# Designing a minibinder for a Cohaesibacter transcriptional regulator

The starting design is a helical minibinder of 85 residues, set against a winged helix-turn-helix transcriptional regulator from Cohaesibacter.

Target sequence: MSNVDKVMSALSKRVRRDVMRLLADGGEHRLFELMDKLDIPQSNMSRHLKKLKLAGLVQDERDGQSVRFRISSALGKKEVTFLKAVLALSENHSGGKE

Starting binder: DSEEEDEDEEEFLRQAERVFRRILEAGRKSASPAVIERELEKSRSYVDEDVYILARGAYEGSRKDGGSPKEFLEEIEEFLRRRRQ

The two are predicted to dock like this:
Amino acid sequence: MSNVDKVMSALSKRVRRDVMRLLADGGEHRLFELMDKLDIPQSNMSRHLKKLKLAGLVQDERDGQSVRFRISSALGKKEVTFLKAVLALSENHSGGKE
Amino acid sequence: DSEEEDEDEEEFLRQAERVFRRILEAGRKSASPAVIERELEKSRSYVDEDVYILARGAYEGSRKDGGSPKEFLEEIEEFLRRRRQ
């Protein structure tokens, strides 16, 4: 999957871009944390995270009975640079506002 | 909800196809930043703002990670090929 393909397919929705921005700190975030910060119901958030995982942008880590999400460690330096540039440029363009 | 999201996403991708087809066609003559940027700016007249911003972001990202205009066109070709499946 090319970088262009990843961006247009997985980052077409603002909510998925917002998830990626939250994960950009390089840390791990639990599902509830992402739901709370973006005010999105669990079923919607799970669906968006699945699309991000299938695109190779996000991975999950299981820790006992909990799951945490992070930017995929399979992304190389060029891919992360590409992704950050896209996220920065789209930050001021929320089609839905708020 | 998921059906509405799928329809919105498909429309987004159809608009992206339009932009990228025009960039690819123009770039066959000259794979230069100026040609790509001109076609990107033209797209503001026929696609939604979110499509324009994300397509522009993809190009800027390709440039920032050291990609050439020709390499960007190759990525566009791959995107368009996958869309036909």
């Amino acid at each position: 999957m090319s970088n262009v393909d990843k961006v247009m397919s997985a980052l077409s929705k603002r909510v998925r871009r917002d998830v990626m921005r939250l994960l950009a700190d390089g840390g791990e975030h639990r599902l509830f944390e992402l739901m709370d910060k973006l005010d999105i119901p669990q079923s919607n958030m799970s669906r968006h995270l699945k699309k991000l995982k299938l695109a190779g942008l996000v991975q999950d880590e299981r820790d006992g009975q909990s799951v945490r999400f992070r930017i995929s460690s399979a992304l190389g330096k060029k891919e992360v640079t590409f992704l950050k540039a896209v996220l920065a440029l789209s930050e001021n363009h929320s089609g839905g506002k708020e | 909800d998921s059906e509405e999201e799928d329809e919105d996403e498909e429309e987004f991708l159809r608009q992206a196809e339009r932009v990228f087809r025009r960039i690819l066609e123009a770039g066959r003559k000259s794979a230069s930043p100026a040609v790509i940027e001109r076609e990107l700016e033209k797209s503001r007249s026929y696609v939604d703002e979110d499509v324009y911003i994300l397509a522009r972001g993809a190009y800027e990202g390709s440039r920032k990670d050291g990609g050439s205009p020709k390499e960007f066109l190759e990525e566009i070709e791959e995107f368009l090929r996958r869309r036909r499946q």

The acidic beginning of the binder's helix 1 faces the target's Lys13, Arg16, Arg47 and Lys51. The binder's Phe12, Leu13, Phe20, Leu54 and Phe79 gather around target Met8, while its helix 3 runs along the target's C-terminal helix, from Lys78 to His93.

All structures and binding effects here come from computation, not experiment. Each variant is built on the running best and compared with it.

## Variant 1

Problem: What does mutating the binder's Asp8 to Val, in helix 1, do?

Solution: Predicted binding is weaker, so the starting design remains the running best. Asp8 forms a salt bridge with target Lys13, which valine only grazes. Binder Glu5 also loses its links to target Arg16 and His48, suggesting that the charged contacts support one another.

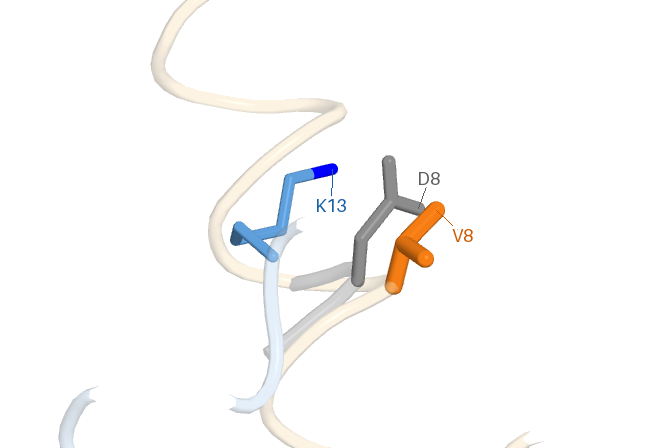
Asp8 to Val beside target Lys13, with the old side chain gray, the new one orange and target residues blue. Each close-up shows one of several predicted models, with close polar atoms joined by dashes; the text goes by what most predictions agree on, which may be fewer bonds.

## Variant 2

Problem: What happens on shortening Glu5 to Asp in helix 1?

Solution: Predicted binding is stronger, and this becomes the running best. Glu5 bridges to target Arg16, Arg47 and Lys51, whereas Asp5 only brushes Arg47 in this model, so its own contacts do not explain the gain. Changes elsewhere may contribute: binder Asp50 pairs with target Arg17, and binder Leu54 meets target Phe82.

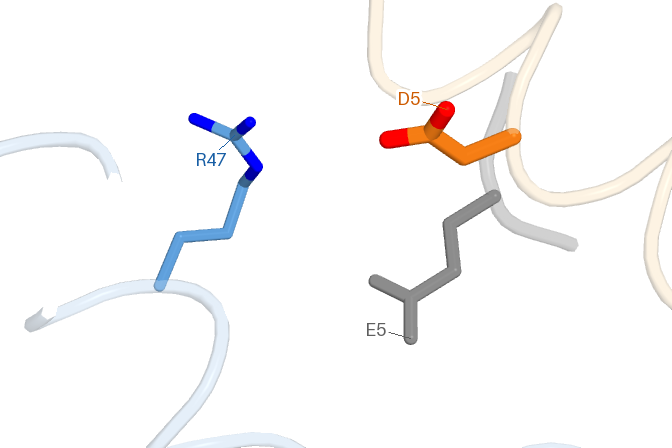
Glu5 to Asp near target Arg47, with the old binder overlaid on the new pose.

## Variant 3

Problem: How do Glu9 to Asn in helix 1, with Ala58 to Val and Lys64 to Arg in helix 3, fare?

Solution: The trio weakens predicted binding and is dropped. Neutral Asn9 gives up the salt bridges to target Arg16 and Lys51. As the binder repositions, Val58 meets target Val4, Val7 and Met8 instead of Phe82, and Arg64 finds no lasting partner. The lost charge is a plausible cause, but is not isolated.

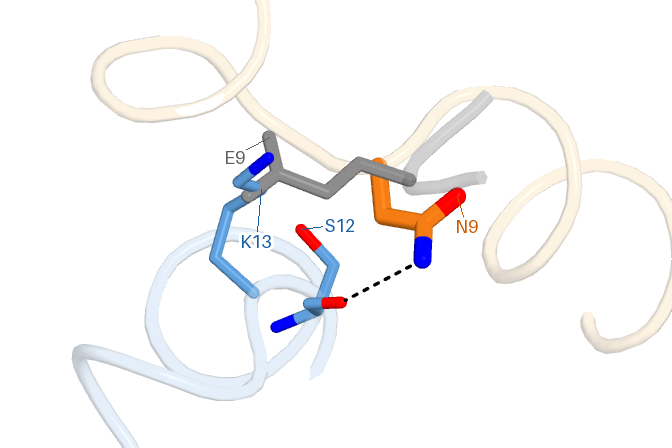
Glu9 to Asn near target Ser12 and Lys13, with the old binder overlaid on the new pose.

## Variant 4

Problem: What follows from changing Phe20 to Leu in helix 1?

Solution: Weaker predicted binding follows, and Phe20 stays. Its ring rests against target Met8, whereas leucine only skims target Val4 and the binder settles differently. The smaller side chain probably fills this nonpolar patch less well.

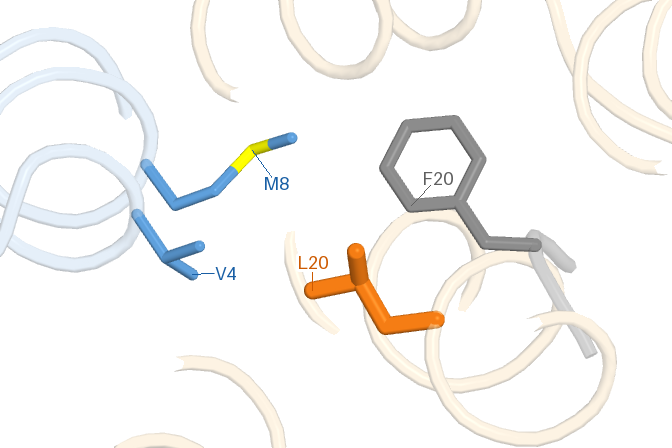
Phe20 to Leu with target Val4 and Met8.

## Variant 5

Problem: What is the effect of Leu13 to Met, also in helix 1?

Solution: Predicted binding strengthens, and Met13 joins the running best. Leucine makes only glancing contact with target Asp5, Met8 and Ser9, while methionine nestles against Met8. Its flexible, unbranched chain likely reaches that surface more easily.

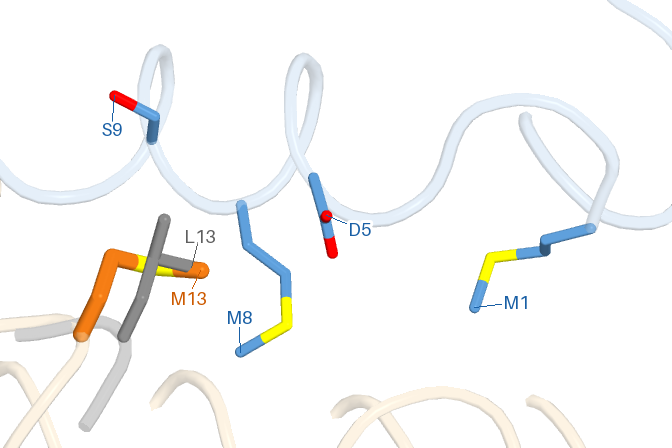
Leu13 to Met with target Met1, Asp5, Met8 and Ser9.

## Variant 6

Problem: What comes of Tyr52 to Met and Ala58 to Val in helix 3, plus Phe79 to Leu in helix 4?

Solution: Predicted binding is much weaker, so none is kept. Position 52 stays marginal, near target His93. Val58 adds contact with target Val4 and Met8, Leu79 trades Met8 for Val4, and binder Leu54 loses target Phe82. Crowding at 58 or the missing ring at 79 could be responsible.

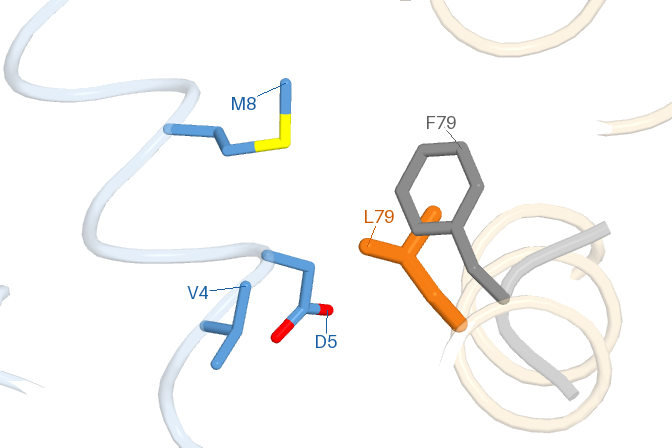
Phe79 to Leu with target Val4, Asp5 and Met8.

## Variant 7

Problem: How does the binder respond to Asp5 to Gln in helix 1?

Solution: Its predicted binding becomes far weaker, and Asp5 stays. In the running best, the aspartate now forms salt bridges with target Lys13 and Arg47, which glutamine merely brushes. Similarly sized glutamate also formed salt bridges here, so the missing negative charge is the likely problem.

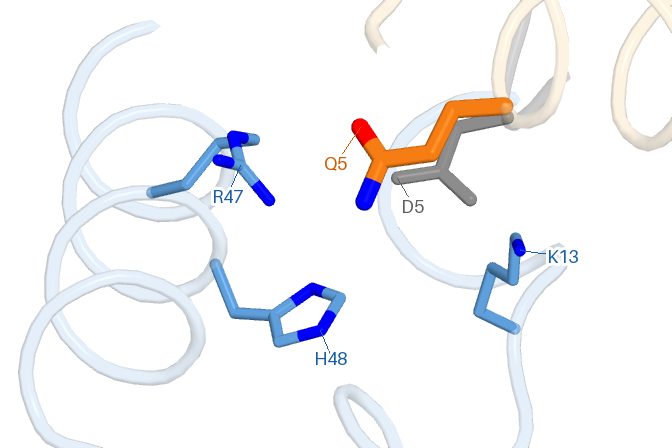
Asp5 to Gln with target Lys13, Arg47 and His48.

## Variant 8

Problem: What does Leu54 to Phe do in helix 3?

Solution: It makes predicted binding much weaker and is discarded. Leu54 sits among target Met8, Leu11, Phe82 and Val86. With phenylalanine, no reliable bound arrangement emerges. This hydrophobic pocket may fit leucine too closely to accept a rigid ring.

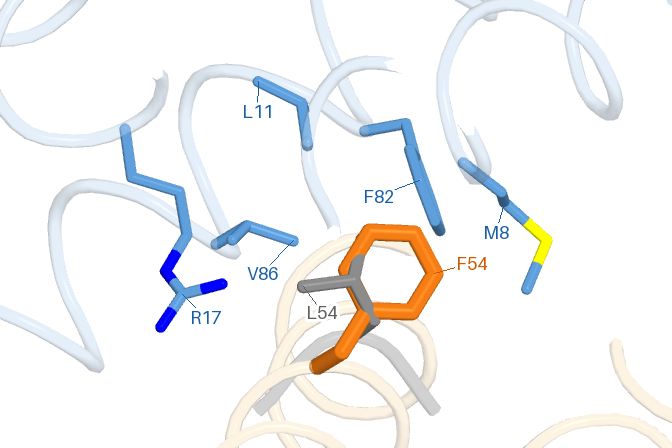
Leu54 to Phe with target Met8, Leu11, Phe82 and Val86.

## Variant 9

Problem: What results from Asp1 to Asn and Ser2 to Asp at the N-terminus, with Asp65 to Leu in helix 3?

Solution: The result is stronger predicted binding, and all three enter the running best. Position 1 stays clear of the target, and Asp2 just reaches target Arg47. Leu65 gives up a hydrogen bond to target Thr81 but lies against Lys77, Lys78 and Thr81. Lysine's long hydrocarbon stem can suit a leucine, though no mutation can be credited alone.

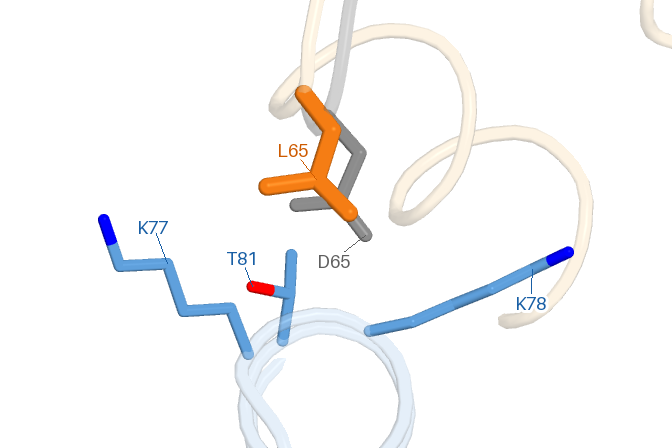
Asp65 to Leu with target Lys77, Lys78 and Thr81.

## Variant 10

Problem: How do Glu9 to Val in helix 1 and Ile53 to Leu in helix 3 perform together?

Solution: Predicted binding is far weaker, and both are set aside. Val9 touches target Lys13 but cannot replace the salt bridges to Arg16 and Lys51. Leu53 moves from target Ser90 to Leu89 and Asn92 as the binder shifts. Losing the acid at 9 is again a suspect.

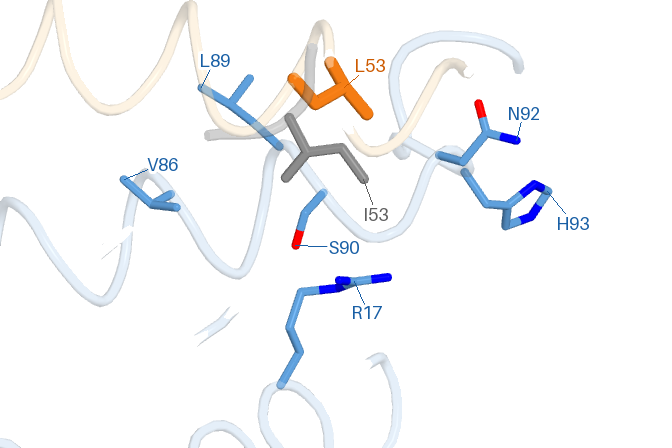
Ile53 to Leu with target Val86, Leu89, Ser90 and Asn92.

## Variant 11

Problem: What about Arg44 to Leu, Ile53 to Gln and Phe79 to Arg, in helices 2, 3 and 4?

Solution: Together they give much weaker predicted binding, leaving the running best unchanged. Position 44 loses its faint contact with target His93, while Gln53 still meets Ser90. Arg79 gains a salt bridge to target Asp5 but leaves Val4 and Met8, and the binder moves. The new ion pair may be poor compensation for lost hydrophobic contact.

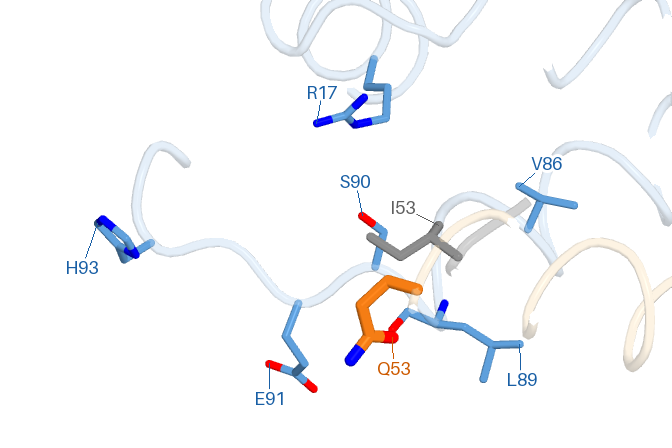
Ile53 to Gln with target Val86, Leu89, Ser90 and His93.

## Variant 12

Problem: What happens with Glu60 to Phe and Gly61 to Arg in helix 3?

Solution: The pair is dropped, with far weaker predicted binding. Position 60 switches from target Leu89 to Phe82. Gly61 lies near target Thr81 and Ala85, but arginine reaches Asn3, Val7, Ala55 and Glu79. The added bulk seems to displace the binder, whose Asp5, Asp8 and Glu9 lose salt bridges.

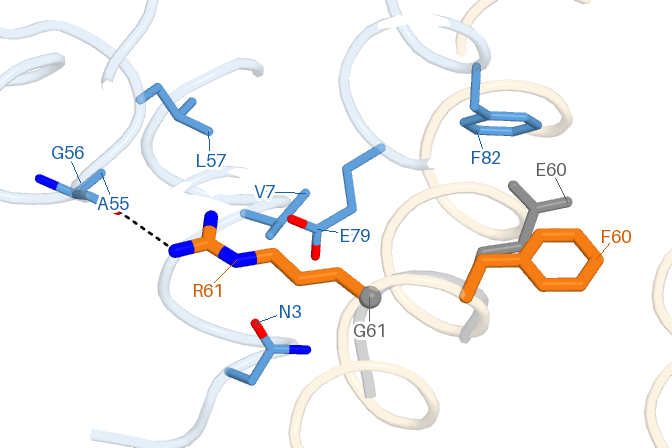
Gly61 to Arg and Glu60 to Phe with target Asn3, Val7, Ala55, Glu79 and Phe82, the old binder overlaid on the new pose.

## Variant 13

Problem: What does Asp50 to Gln change in helix 3?

Solution: Predicted binding turns much weaker, so Asp50 is retained. It rests against target Ser12 and forms a salt bridge with Arg17, while glutamine hardly engages either. This single mutation suggests that the ion pair is an important anchor.

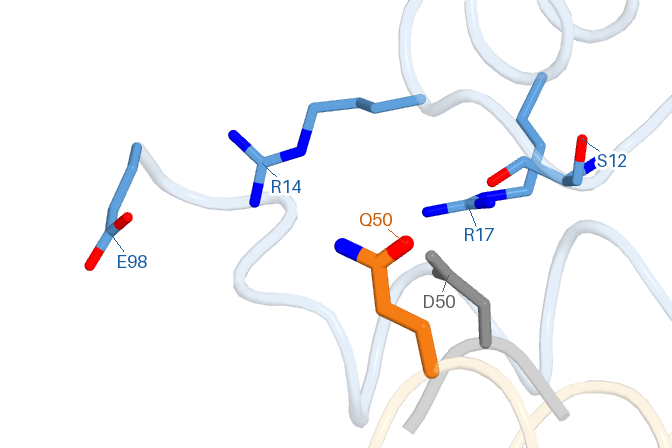
Asp50 to Gln with target Ser12, Arg14 and Arg17.

## Variant 14

Problem: How do Gly61 to Leu in helix 3 and Arg82 to Val in helix 4 turn out?

Solution: They leave predicted binding far weaker and are not kept. Leu61 presses on target Thr81 and Phe82, but binder Ala58 and Leu65 lose contacts with those same residues. Binder position 82 loses only a slight touch on target Val4. Bulk at 61 may wedge the helices apart, although neither substitution there was tested alone.

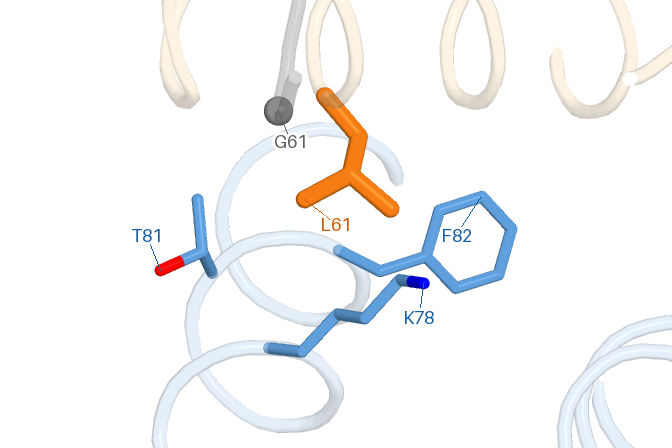
Gly61 to Leu with target Lys78, Thr81 and Phe82.

## Variant 15

Problem: What is the effect of shortening Glu9 to Asp in helix 1?

Solution: Predicted binding is about the same, and the running best keeps Glu9. Aspartate holds the salt bridge to target Lys51 but loses the links to Ser9 and Arg16. Given the neutral replacements in variants 3 and 10, charge may matter more here than reach.

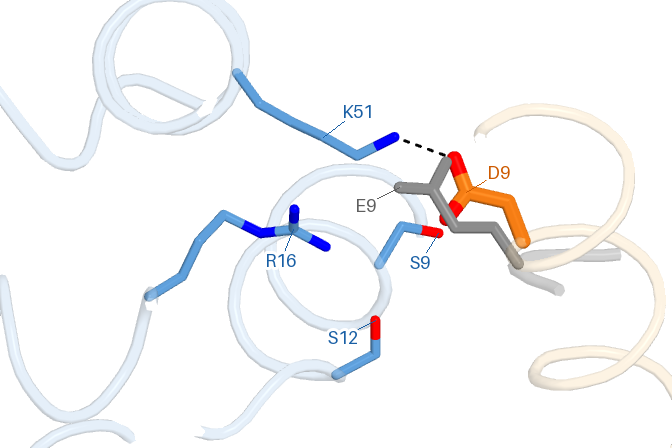
Glu9 to Asp with target Ser9, Ser12, Arg16 and Lys51.

## Variant 16

Problem: What comes of Gly57 to Val in helix 3?

Solution: Much weaker predicted binding rules it out. Gly57 lies close to target Phe82, Ala85, Val86 and Leu89. Valine instead meets Val7 and Phe82 in an altered arrangement that costs binder Asp5, Asp8 and Glu9 salt bridges. There is probably no room for a branched side chain in the original fit.

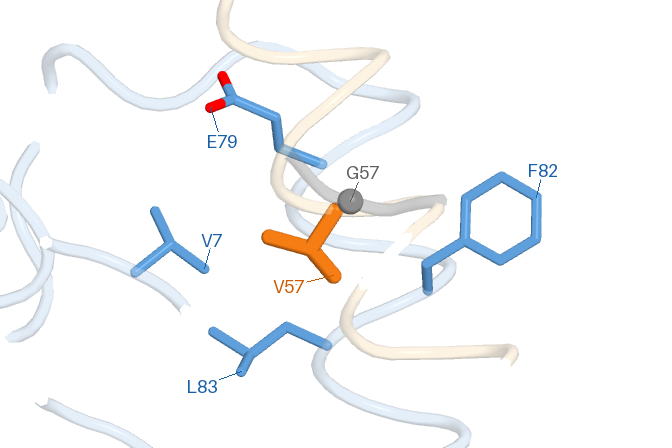
Gly57 to Val with target Val7, Glu79, Phe82 and Leu83, the old binder overlaid on the new pose.

## Variant 17

Problem: How do Phe12 to Lys and Ala16 to Leu, both in helix 1, fare?

Solution: Predicted binding is stronger, making this the running best. Lys12 gives up phenylalanine's contact with target Met8 but stays against Ser12 and hydrogen-bonds to its backbone. Leu16 covers Met8, which alanine scarcely reached. The mutations may be complementary, one adding a polar link and the other taking over the hydrophobic role.

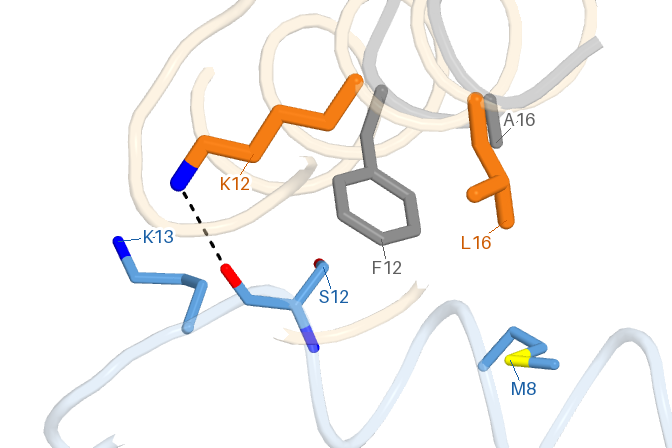
Phe12 to Lys and Ala16 to Leu with target Met8, Ser12 and Lys13.

## Variant 18

Problem: What follows from Leu54 to Gln in helix 3 and Arg83 to Asp in helix 4?

Solution: Predicted binding is far weaker, and both are discarded. Leu54 contacts target Met8, Leu11 and Ser12, and Arg83 pairs with target Asp5. The variant has no dependable placement, so its contacts are unknown. A polar group in the pocket or repulsion from target Asp5 could be the cause.

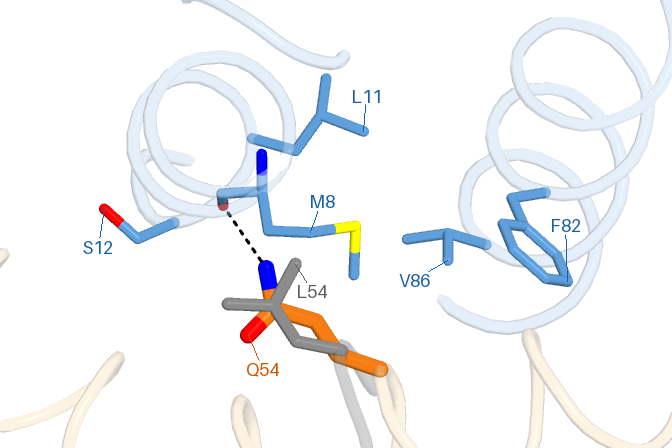
Leu54 to Gln with target Met8, Leu11, Ser12 and Phe82.

## Variant 19

Problem: What do Met13 to Trp in helix 1 and Gly57 to Ile in helix 3 do?

Solution: They make predicted binding much weaker, and the running best stands. Met13 lies against target Met8 and Ser9, and Gly57 faces the target's C-terminal helix. With both enlarged, the binder cannot be placed with confidence. Crowding at 57 would agree with variant 16, though tryptophan may also contribute.

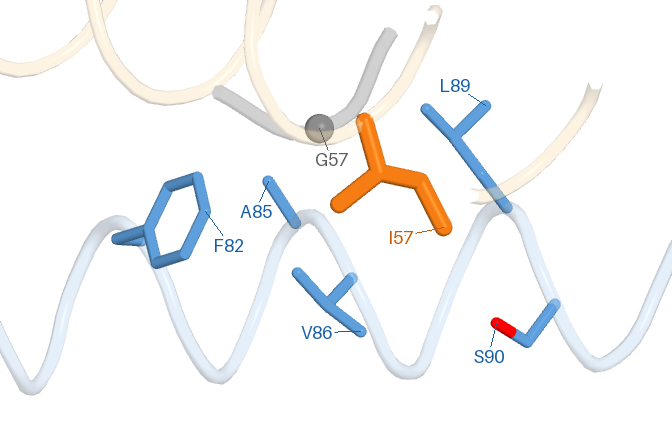
Gly57 to Ile with target Phe82, Ala85, Val86 and Leu89.

## What this target wants from a binder

The overall best is variant 17, with a confidently modelled interface and far stronger predicted binding than the start. It carries Asp1 to Asn, Ser2 to Asp, Glu5 to Asp, Phe12 to Lys, Leu13 to Met, Ala16 to Leu and Asp65 to Leu.

Final binder: NDEEDDEDEEEKMRQLERVFRRILEAGRKSASPAVIERELEKSRSYVDEDVYILARGAYEGSRKLGGSPKEFLEEIEEFLRRRRQ

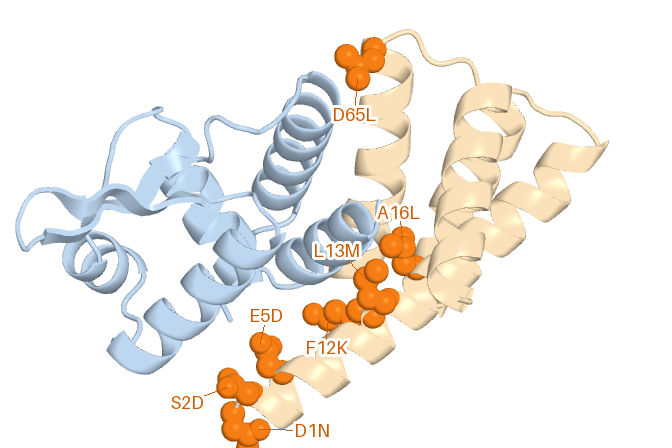
The final complex, with the target pale blue, the binder pale orange and side chains that differ from the start as orange spheres.

The predictions favor acids facing the target's basic patch of Lys13, Arg16, Arg47 and Lys51: aspartate at binder positions 5 and 8, and either acid at 9. Binder Asp50 supplies another anchor at target Arg17.

Around target Met8, they favor well-fitted hydrophobic side chains, especially binder Leu54, Met13 and Phe20. Binder Leu16, Lys12 and, beside target Lys77 and Lys78, Leu65 are supported only as parts of combined mutations. Binder Phe79, Ile53 and Arg83 also contact the target, but were never changed alone.

Where helix 3 passes the target's C-terminal helix, the predictions favor glycine at 57 and, less certainly, small residues at 58 and 61. They argue against adding bulk along that face, neutralizing the anchoring acids, or replacing Leu54 with an aromatic or, probably, a polar side chain.